Our target is a HAD family phosphatase from the bacterium *Dielma fastidiosa*, possibly one domain of a longer protein.

Target sequence: MKSFPTDQIKLAVFDIDDTLLPRGRFALSSPTKKAIHQLHENGIITIPATGRGSYNTPAQIIDVLKPPFLITINGHIILKQNEIIKSAPIDRQVISELYAFCFSHHLSLIYKTRDSYQHVLDANIDKSAKLERTAKEIYGCFLIPPPNFSISLLAKQFHSLVFTKGGDGYDVYGCDADKSFGIELVLKQLNLNWENVLCFGDAENDLTMIQKAGLGVAMGNACGSLKAAADVVCGNAEDDGIADFLNQLFSH

The binder is a minibinder of 63 residues, built from four short helices.

Starting design: SEFEREYRFLKNRGLALYRLQGFVVSSMRENGVSEELIRKFFSSDASNADEILEAYREIMAER

In silico complex, binder last:
Amino acid sequence: MKSFPTDQIKLAVFDIDDTLLPRGRFALSSPTKKAIHQLHENGIITIPATGRGSYNTPAQIIDVLKPPFLITINGHIILKQNEIIKSAPIDRQVISELYAFCFSHHLSLIYKTRDSYQHVLDANIDKSAKLERTAKEIYGCFLIPPPNFSISLLAKQFHSLVFTKGGDGYDVYGCDADKSFGIELVLKQLNLNWENVLCFGDAENDLTMIQKAGLGVAMGNACGSLKAAADVVCGNAEDDGIADFLNQLFSH
Amino acid sequence: SEFEREYRFLKNRGLALYRLQGFVVSSMRENGVSEELIRKFFSSDASNADEILEAYREIMAER
Repeated sequence: MKSFPTDQIKLAVFDIDDTLLPRGRFALSSPTKKAIHQLHENGIITIPATGRGSYNTPAQIIDVLKPPFLITINGHIILKQNEIIKSAPIDRQVISELYAFCFSHHLSLIYKTRDSYQHVLDANIDKSAKLERTAKEIYGCFLIPPPNFSISLLAKQFHSLVFTKGGDGYDVYGCDADKSFGIELVLKQLNLNWENVLCFGDAENDLTMIQKAGLGVAMGNACGSLKAAADVVCGNAEDDGIADFLNQLFSH
Repeated sequence: SEFEREYRFLKNRGLALYRLQGFVVSSMRENGVSEELIRKFFSSDASNADEILEAYREIMAER
């Protein structure tokens, strides 16, 4: 492993799913918790950057990272000490058009609101009347296409949306925010620069933050495009790759 | 229940586990479940969709 001057690292940013938490796990491993404590002992602030809402983030992530900031819903909602300091809902007209498209093409659709996930459309579900009455702002979506559906049909029609494959469907967010824009806000608040950032991720929505970070680390289980863009590839999440990397990086 | 039918529908569509977890947590909050009990849910050893639903049921029975 190539040496890196660790005294420049002031902020560590972690994706959650398939990065901090391996597939099927909802708690941090003991080696990962120890490695995060070591970062704190070196004066390094640790924060998550996630597609999850704050309401869906496991409490242990907060308890262990002790983050002064949460970058949630891919940067569309950012919290400082539990107070929202950025709120970037998707345009209401775009949401209405997306709903209509999903309805006519038989896609399942789940909205991410400020405080909940809402299953709004499926073969046996149409909650369009509820949506009109609630007037809730929508910050992101998850959608599941039918078999043999081409996501390019959506991407061609919805230029203001980003579609990132995740498991058996797509995570959907507005192109006006992402994890890296969220980190830029945090850096400004902390009077830090990208050179001070260590980050870990596994998927396409992590690409920009990995590219900008002073030390961008792709998980061993990351997609190929992220690995190609990262400075280093560490071990798999299920094999405590973060802990092993951090132990080597700060070894004495 | 209506929630459990929707959950099973999403499970059968192959929704990822962390998204199913979010759906469950949203339901618990809408039903006034305390943060202490939600923390207990997150501490469970659930590792698949059926175990997530069972953990939900245990929390709802305890509330």

Everything I describe, poses and outcomes alike, comes from a structure prediction model rather than an experiment, and real binding may differ.

Let's look at how the starting design sits. Helix 1 lies over target strands: the binder's L10 rests on the target's H119, while R13 hydrogen-bonds to S108 and forms a salt bridge with D122. E6 pairs with the target's K127. Helix 2 runs through the middle of the interface. There Y18 touches the target's D17, R19 reaches F142 and D171, F23 covers H119, and E30 hydrogen-bonds to Q118. Helix 3 brings F42 against T57 and P58, and R39 to D63. From helix 4, I52 meets F26. So the target offers greasy and aromatic patches with charged residues scattered between them.

In each round, replacements are made on the running best, and the result is compared with it.

## Round 1: F42I

Position 42 is in helix 3 of the binder, and here phenylalanine becomes isoleucine. This replacement is expected to hurt, so the starting design stays the running best. F42 lies against the target's T57 and P58. With I42 the model no longer places the binder confidently, so there are no new contacts to read. A likely reason is that isoleucine lacks the flat aromatic ring that covers the proline.

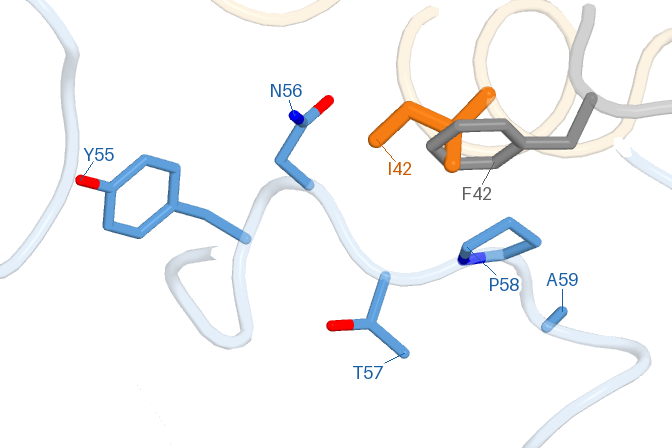
F42I, with the old side chain in gray, the new one in orange and the target's Y55, N56, T57, P58 and A59 in blue. The close-ups each come from a single predicted structure, whose polar contacts are dashed; the description keeps to bonds found in a majority of the models.

## Round 2: R19F

In helix 2, arginine 19 gives way to phenylalanine. The calculation sees no real difference, and the running best is unchanged. R19 lies along the target's F142, bonds to the backbone of G166 and forms a salt bridge with D171. F19 gives up both polar links but keeps F142 and adds I110, K112 and Y117. Nearby, E6 swaps its salt bridge with K127 for a hydrogen bond to H119, and R13 loses its bond to S108. Perhaps the added aromatic and greasy contact roughly pays for the lost charge pairing.

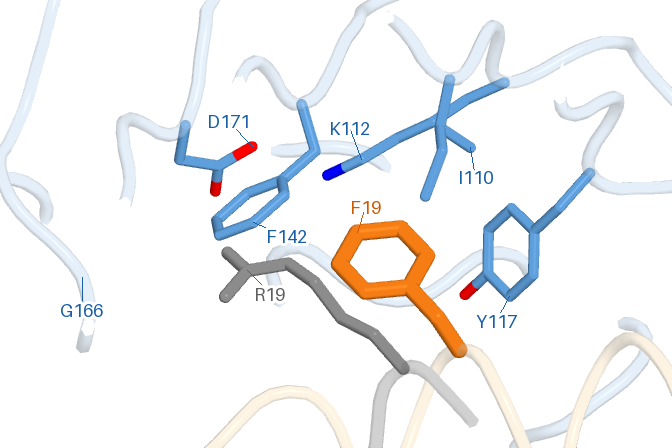
R19F beside the target's I110, K112, Y117, F142, G166 and D171.

## Round 3: F42L

We return to position 42, this time with leucine. It ranks worse than the running best, which stays as it was. Once again the contact with the target's T57 and P58 is the one at stake, and once again the model finds no placement it trusts. Leucine is greasy but, like isoleucine, has no ring, which fits the idea that aromaticity matters here.

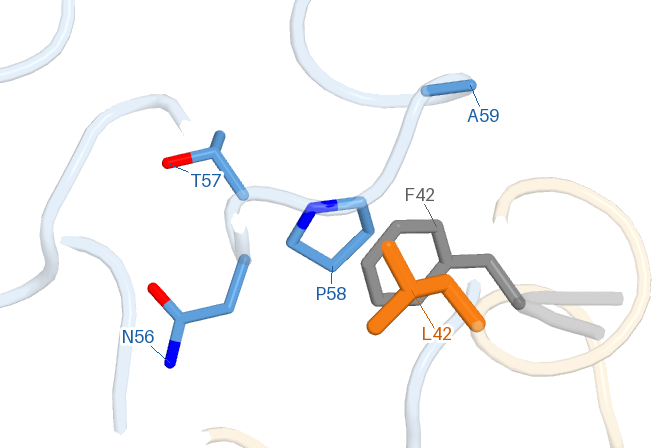
F42L beside the target's N56, T57, P58 and A59.

## Round 4: G14S and R39K

Two replacements arrive together: G14S in the loop after helix 1, and R39K in helix 3. The pair is disfavored by the calculation and is not carried forward. G14 has only slight contact with the target's D168, whereas R39 covers A59 and forms a salt bridge with D63. The variant has no reliable pose. Lysine keeps the positive charge, so charge alone doesn't explain the drop, and we can't tell which replacement is responsible.

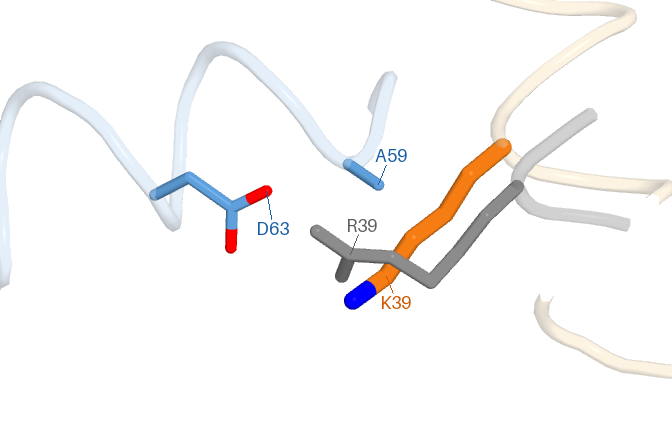
R39K beside the target's A59 and D63.

## Round 5: I52L

In helix 4, isoleucine 52 becomes leucine. The two versions rank about the same, and the running best keeps its isoleucine. Both side chains rest on the target's F26, and no other contact changes. They are similar in size and equally greasy, which probably explains the tie.

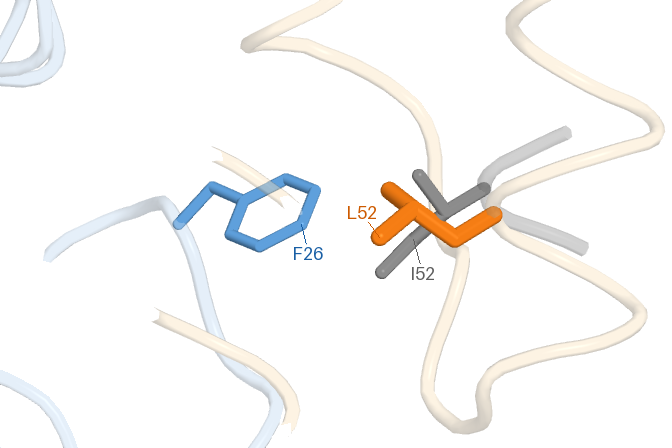
I52L beside the target's F26.

## Round 6: V25T and E30L

Both replacements are in helix 2: valine 25 becomes threonine, and glutamate 30 becomes leucine. Together they are expected to hurt, and the running best stands. V25 only grazes the target's Y55, while E30 hydrogen-bonds to Q118. The variant isn't placed with confidence. Leucine can't make that hydrogen bond, which may be part of the cost, but the two changes are never separated.

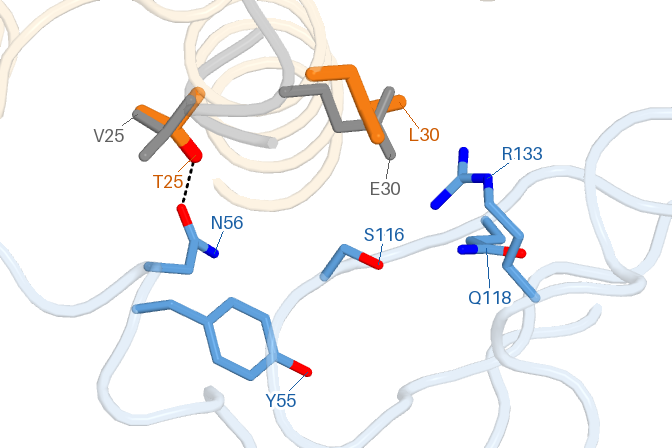
V25T and E30L beside the target's Y55, N56, S116, Q118 and R133.

## Round 7: F23L and D45E

Phenylalanine 23, in helix 2, becomes leucine, and aspartate 45, in a loop, becomes glutamate. This pair ranks far better and becomes the new running best. F23 sits on the target's H119; L23 settles on I110 and Y117 instead. Residue 45 has no steady contact with the target in either version. It is tempting to suppose that the smaller leucine fits better among these side chains, but the pair is only tested together.

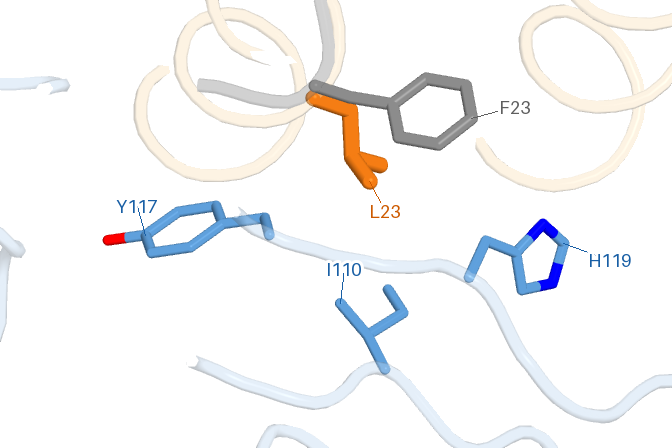
F23L beside the target's I110, Y117 and H119.

## Round 8: Y18N

Tyrosine 18, near the start of helix 2, becomes asparagine. The replacement is expected to help, and it is carried forward. Y18 merely leans on the target's D17, while N18 touches D17 and hydrogen-bonds to it as well. Elsewhere, R13 now reaches I144 and its backbone, and R19 touches G166. A small polar side chain plausibly suits an acidic neighbor better than a bulky ring does.

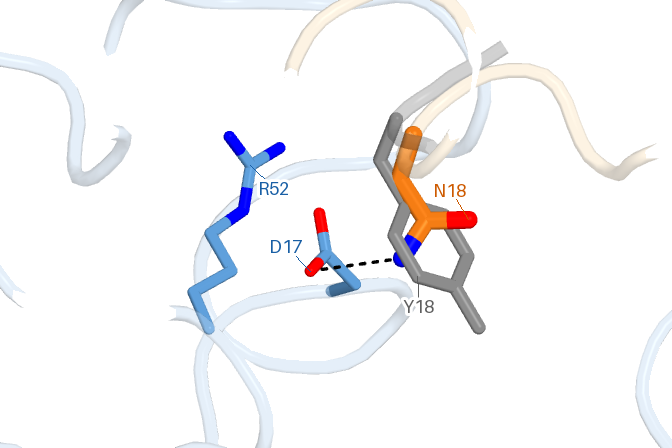
Y18N beside the target's D17 and R52.

## Round 9: R19Y

Position 19 comes up again, now with tyrosine. The result is about level, so the running best keeps R19. In the current design, R19 lies on the target's F142 and G166 and bonds to the backbone of G166. Y19 holds on to F142, adds K112 and Y117, and hydrogen-bonds to K112 and D171. In exchange, L10 loses I110 and S26 loses Y117. As with phenylalanine, gains and losses seem to cancel.

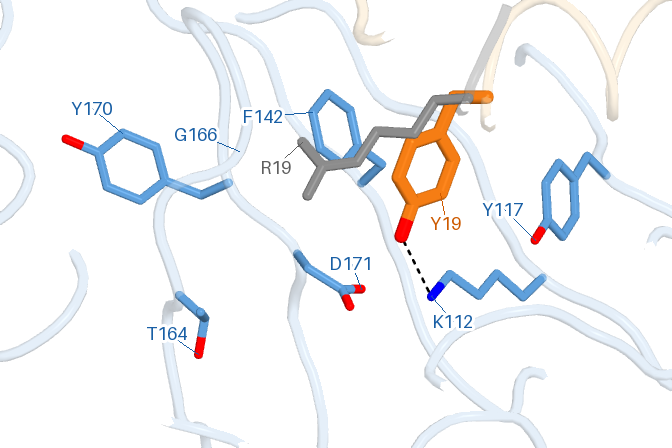
R19Y beside the target's K112, Y117, F142, T164, G166, Y170 and D171.

## Round 10: L10W

In helix 1, leucine 10 becomes tryptophan. It ranks far worse, and the running best is kept. L10 touches the target's I110 and H119. W10 touches both of those plus S108, L109 and I144, and hydrogen-bonds to H119. That looks richer, yet R13 loses its bond to the backbone of I144, and G22 loses its backbone hydrogen bond to N56. Tryptophan's bulk may be disturbing its surroundings.

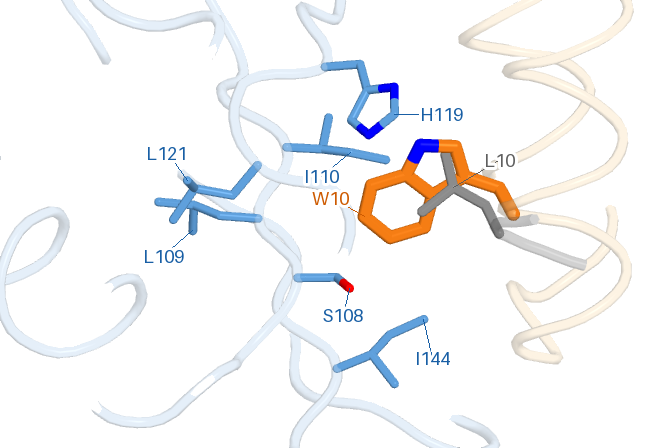
L10W beside the target's S108, L109, I110, H119, L121 and I144.

## Round 11: E6S and R13K

Two replacements in helix 1: glutamate 6 becomes serine, and arginine 13 becomes lysine. The pair is favored by the calculation and becomes the running best. E6 has a salt bridge with the target's K127, which S6 gives up for a hydrogen bond to H119. R13 bonds to the backbone of I144; K13 still touches I144, but now bonds to S108 and forms a salt bridge with D122. That new charge pairing may help, though the credit can't be divided between the two.

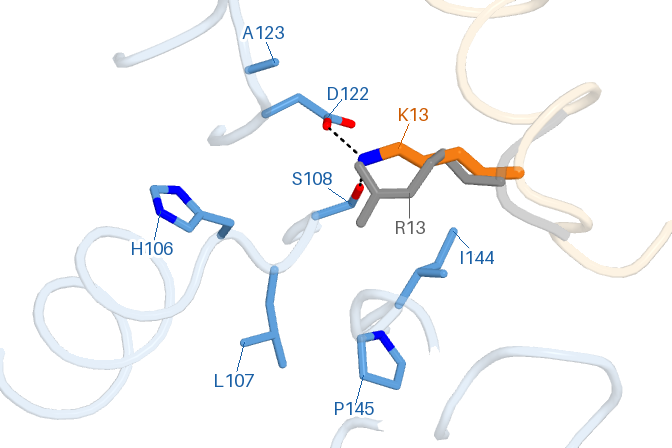
R13K beside the target's H106, L107, S108, D122, A123, I144 and P145.

## Round 12: L15F and R29E

Leucine 15, in the loop before helix 2, becomes phenylalanine, and arginine 29, in helix 2, becomes glutamate. Together they rank far worse and are dropped. L15 nestles against the target's I110 and I144, and R29 holds Y55, including its backbone. The variant has no dependable pose. One replacement adds bulk and the other reverses a charge; either could be the culprit.

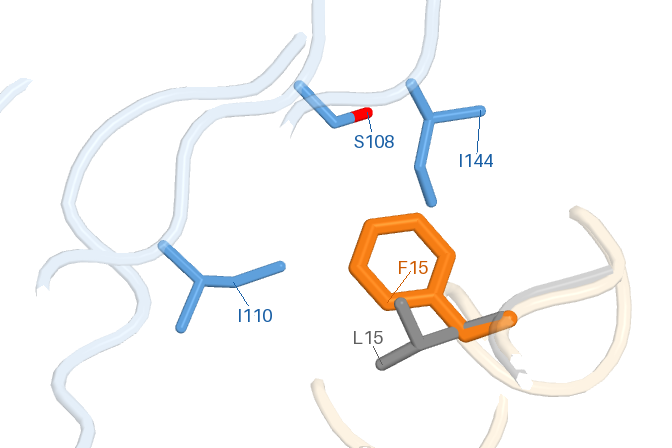
L15F, laid onto the earlier design's pose, beside the target's S108, I110 and I144.

## Round 13: L17D and S47M

Leucine 17, in helix 2, becomes aspartate, and serine 47, in a loop, becomes methionine. The calculation strongly disfavors the pair, and the running best holds. Both original residues make only marginal contact with the target's G24. D17 of the binder does no more than that, while M47 gains a backbone hydrogen bond with G24 and reaches F26. These contacts don't explain so large a drop.

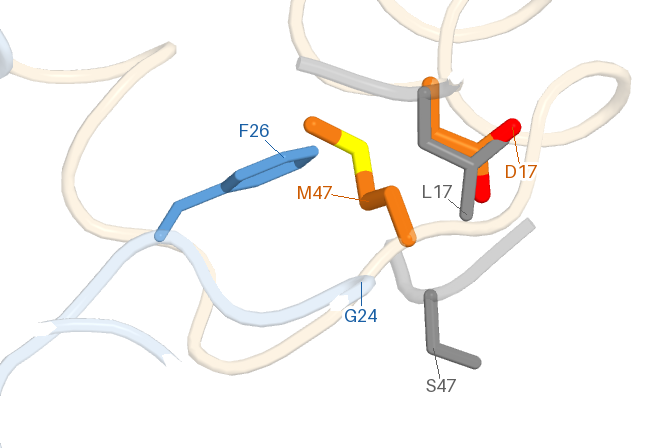
S47M and L17D beside the target's G24 and F26.

## Round 14: A16R

Alanine 16, in the loop before helix 2, becomes arginine. It is expected to hurt, and it goes no further. A16 has only a light touch on the target's R23. R16 forms a salt bridge with D18 and covers G166 and G167, but it also brings a positive charge close to R23. That repulsion may outweigh the gains.

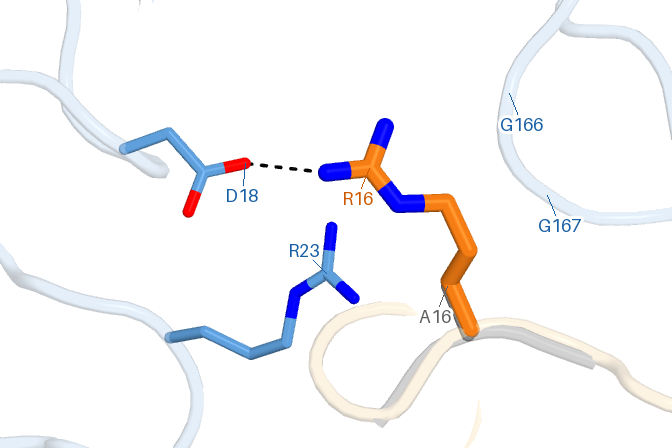
A16R beside the target's D18, R23, G166 and G167.

## Round 15: L10F

Back to position 10, this time with phenylalanine. It ranks worse, and leucine remains. F10 keeps the target's I110 and H119 and adds S108 and D122. Meanwhile K13 loses both its hydrogen bond to S108 and its salt bridge with D122. As with tryptophan, a larger ring gains contacts of its own while its neighbors lose theirs.

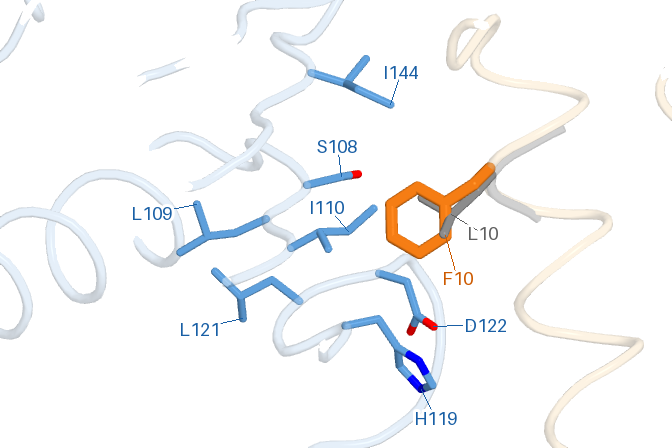
L10F beside the target's S108, L109, I110, H119, L121, D122 and I144.

## Round 16: L23I

Finally, leucine 23 becomes isoleucine. This one is disfavored too, so the running best is unchanged. L23 touches the target's Y117, and I23 touches both Y117 and I110. The contacts give no reason for the loss; the two side chains differ in shape, not in size or greasiness.

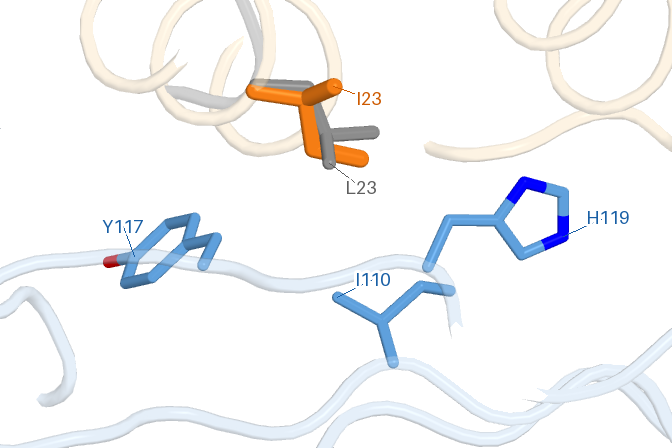
L23I beside the target's I110, Y117 and H119.

## The final design

The overall best is the design from round 11, which carries E6S, R13K, Y18N, F23L and D45E. It ranks far better than the starting design, and its predicted interface is confident.

Final design: SEFERSYRFLKNKGLALNRLQGLVVSSMRENGVSEELIRKFFSSEASNADEILEAYREIMAER

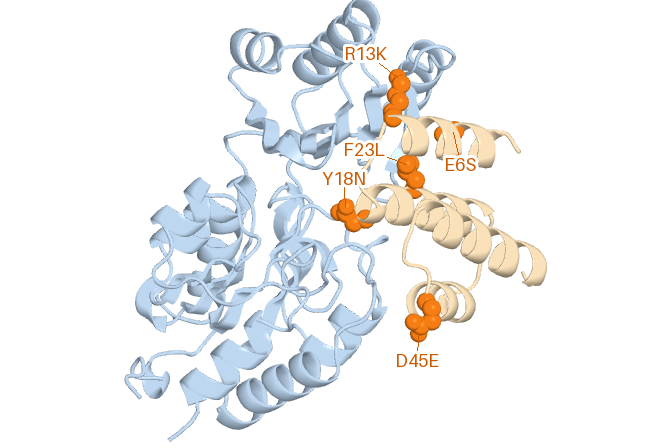
The whole final complex, with the target in pale blue, the binder in pale orange, and the side chains that differ from the start as orange spheres.

## What this target wants from a binder

The predictions favor a compact greasy core in the binder, ringed by well-placed polar groups. At position 10, leucine against the target's I110 and H119 outranks both larger aromatics. At 23, leucine beats isoleucine, and probably phenylalanine too, though that comparison includes D45E. Position 42 wants an aromatic ring over T57 and P58. Position 52 accepts either isoleucine or leucine against F26.

Around that core, asparagine at 18 suits the target's D17. A positive charge at 13 can pair with D122, and lysine there does well alongside serine at 6. Position 19 is tolerant: arginine, phenylalanine and tyrosine all rank about level against F142.

What to avoid? Bulk at position 10, and a positive charge at 16, near the target's R23. Be wary, too, of disturbing L15 with R29, V25 with E30, G14 with R39, or L17 with S47. Each of those pairs is expected to hurt, but which member does the damage remains open.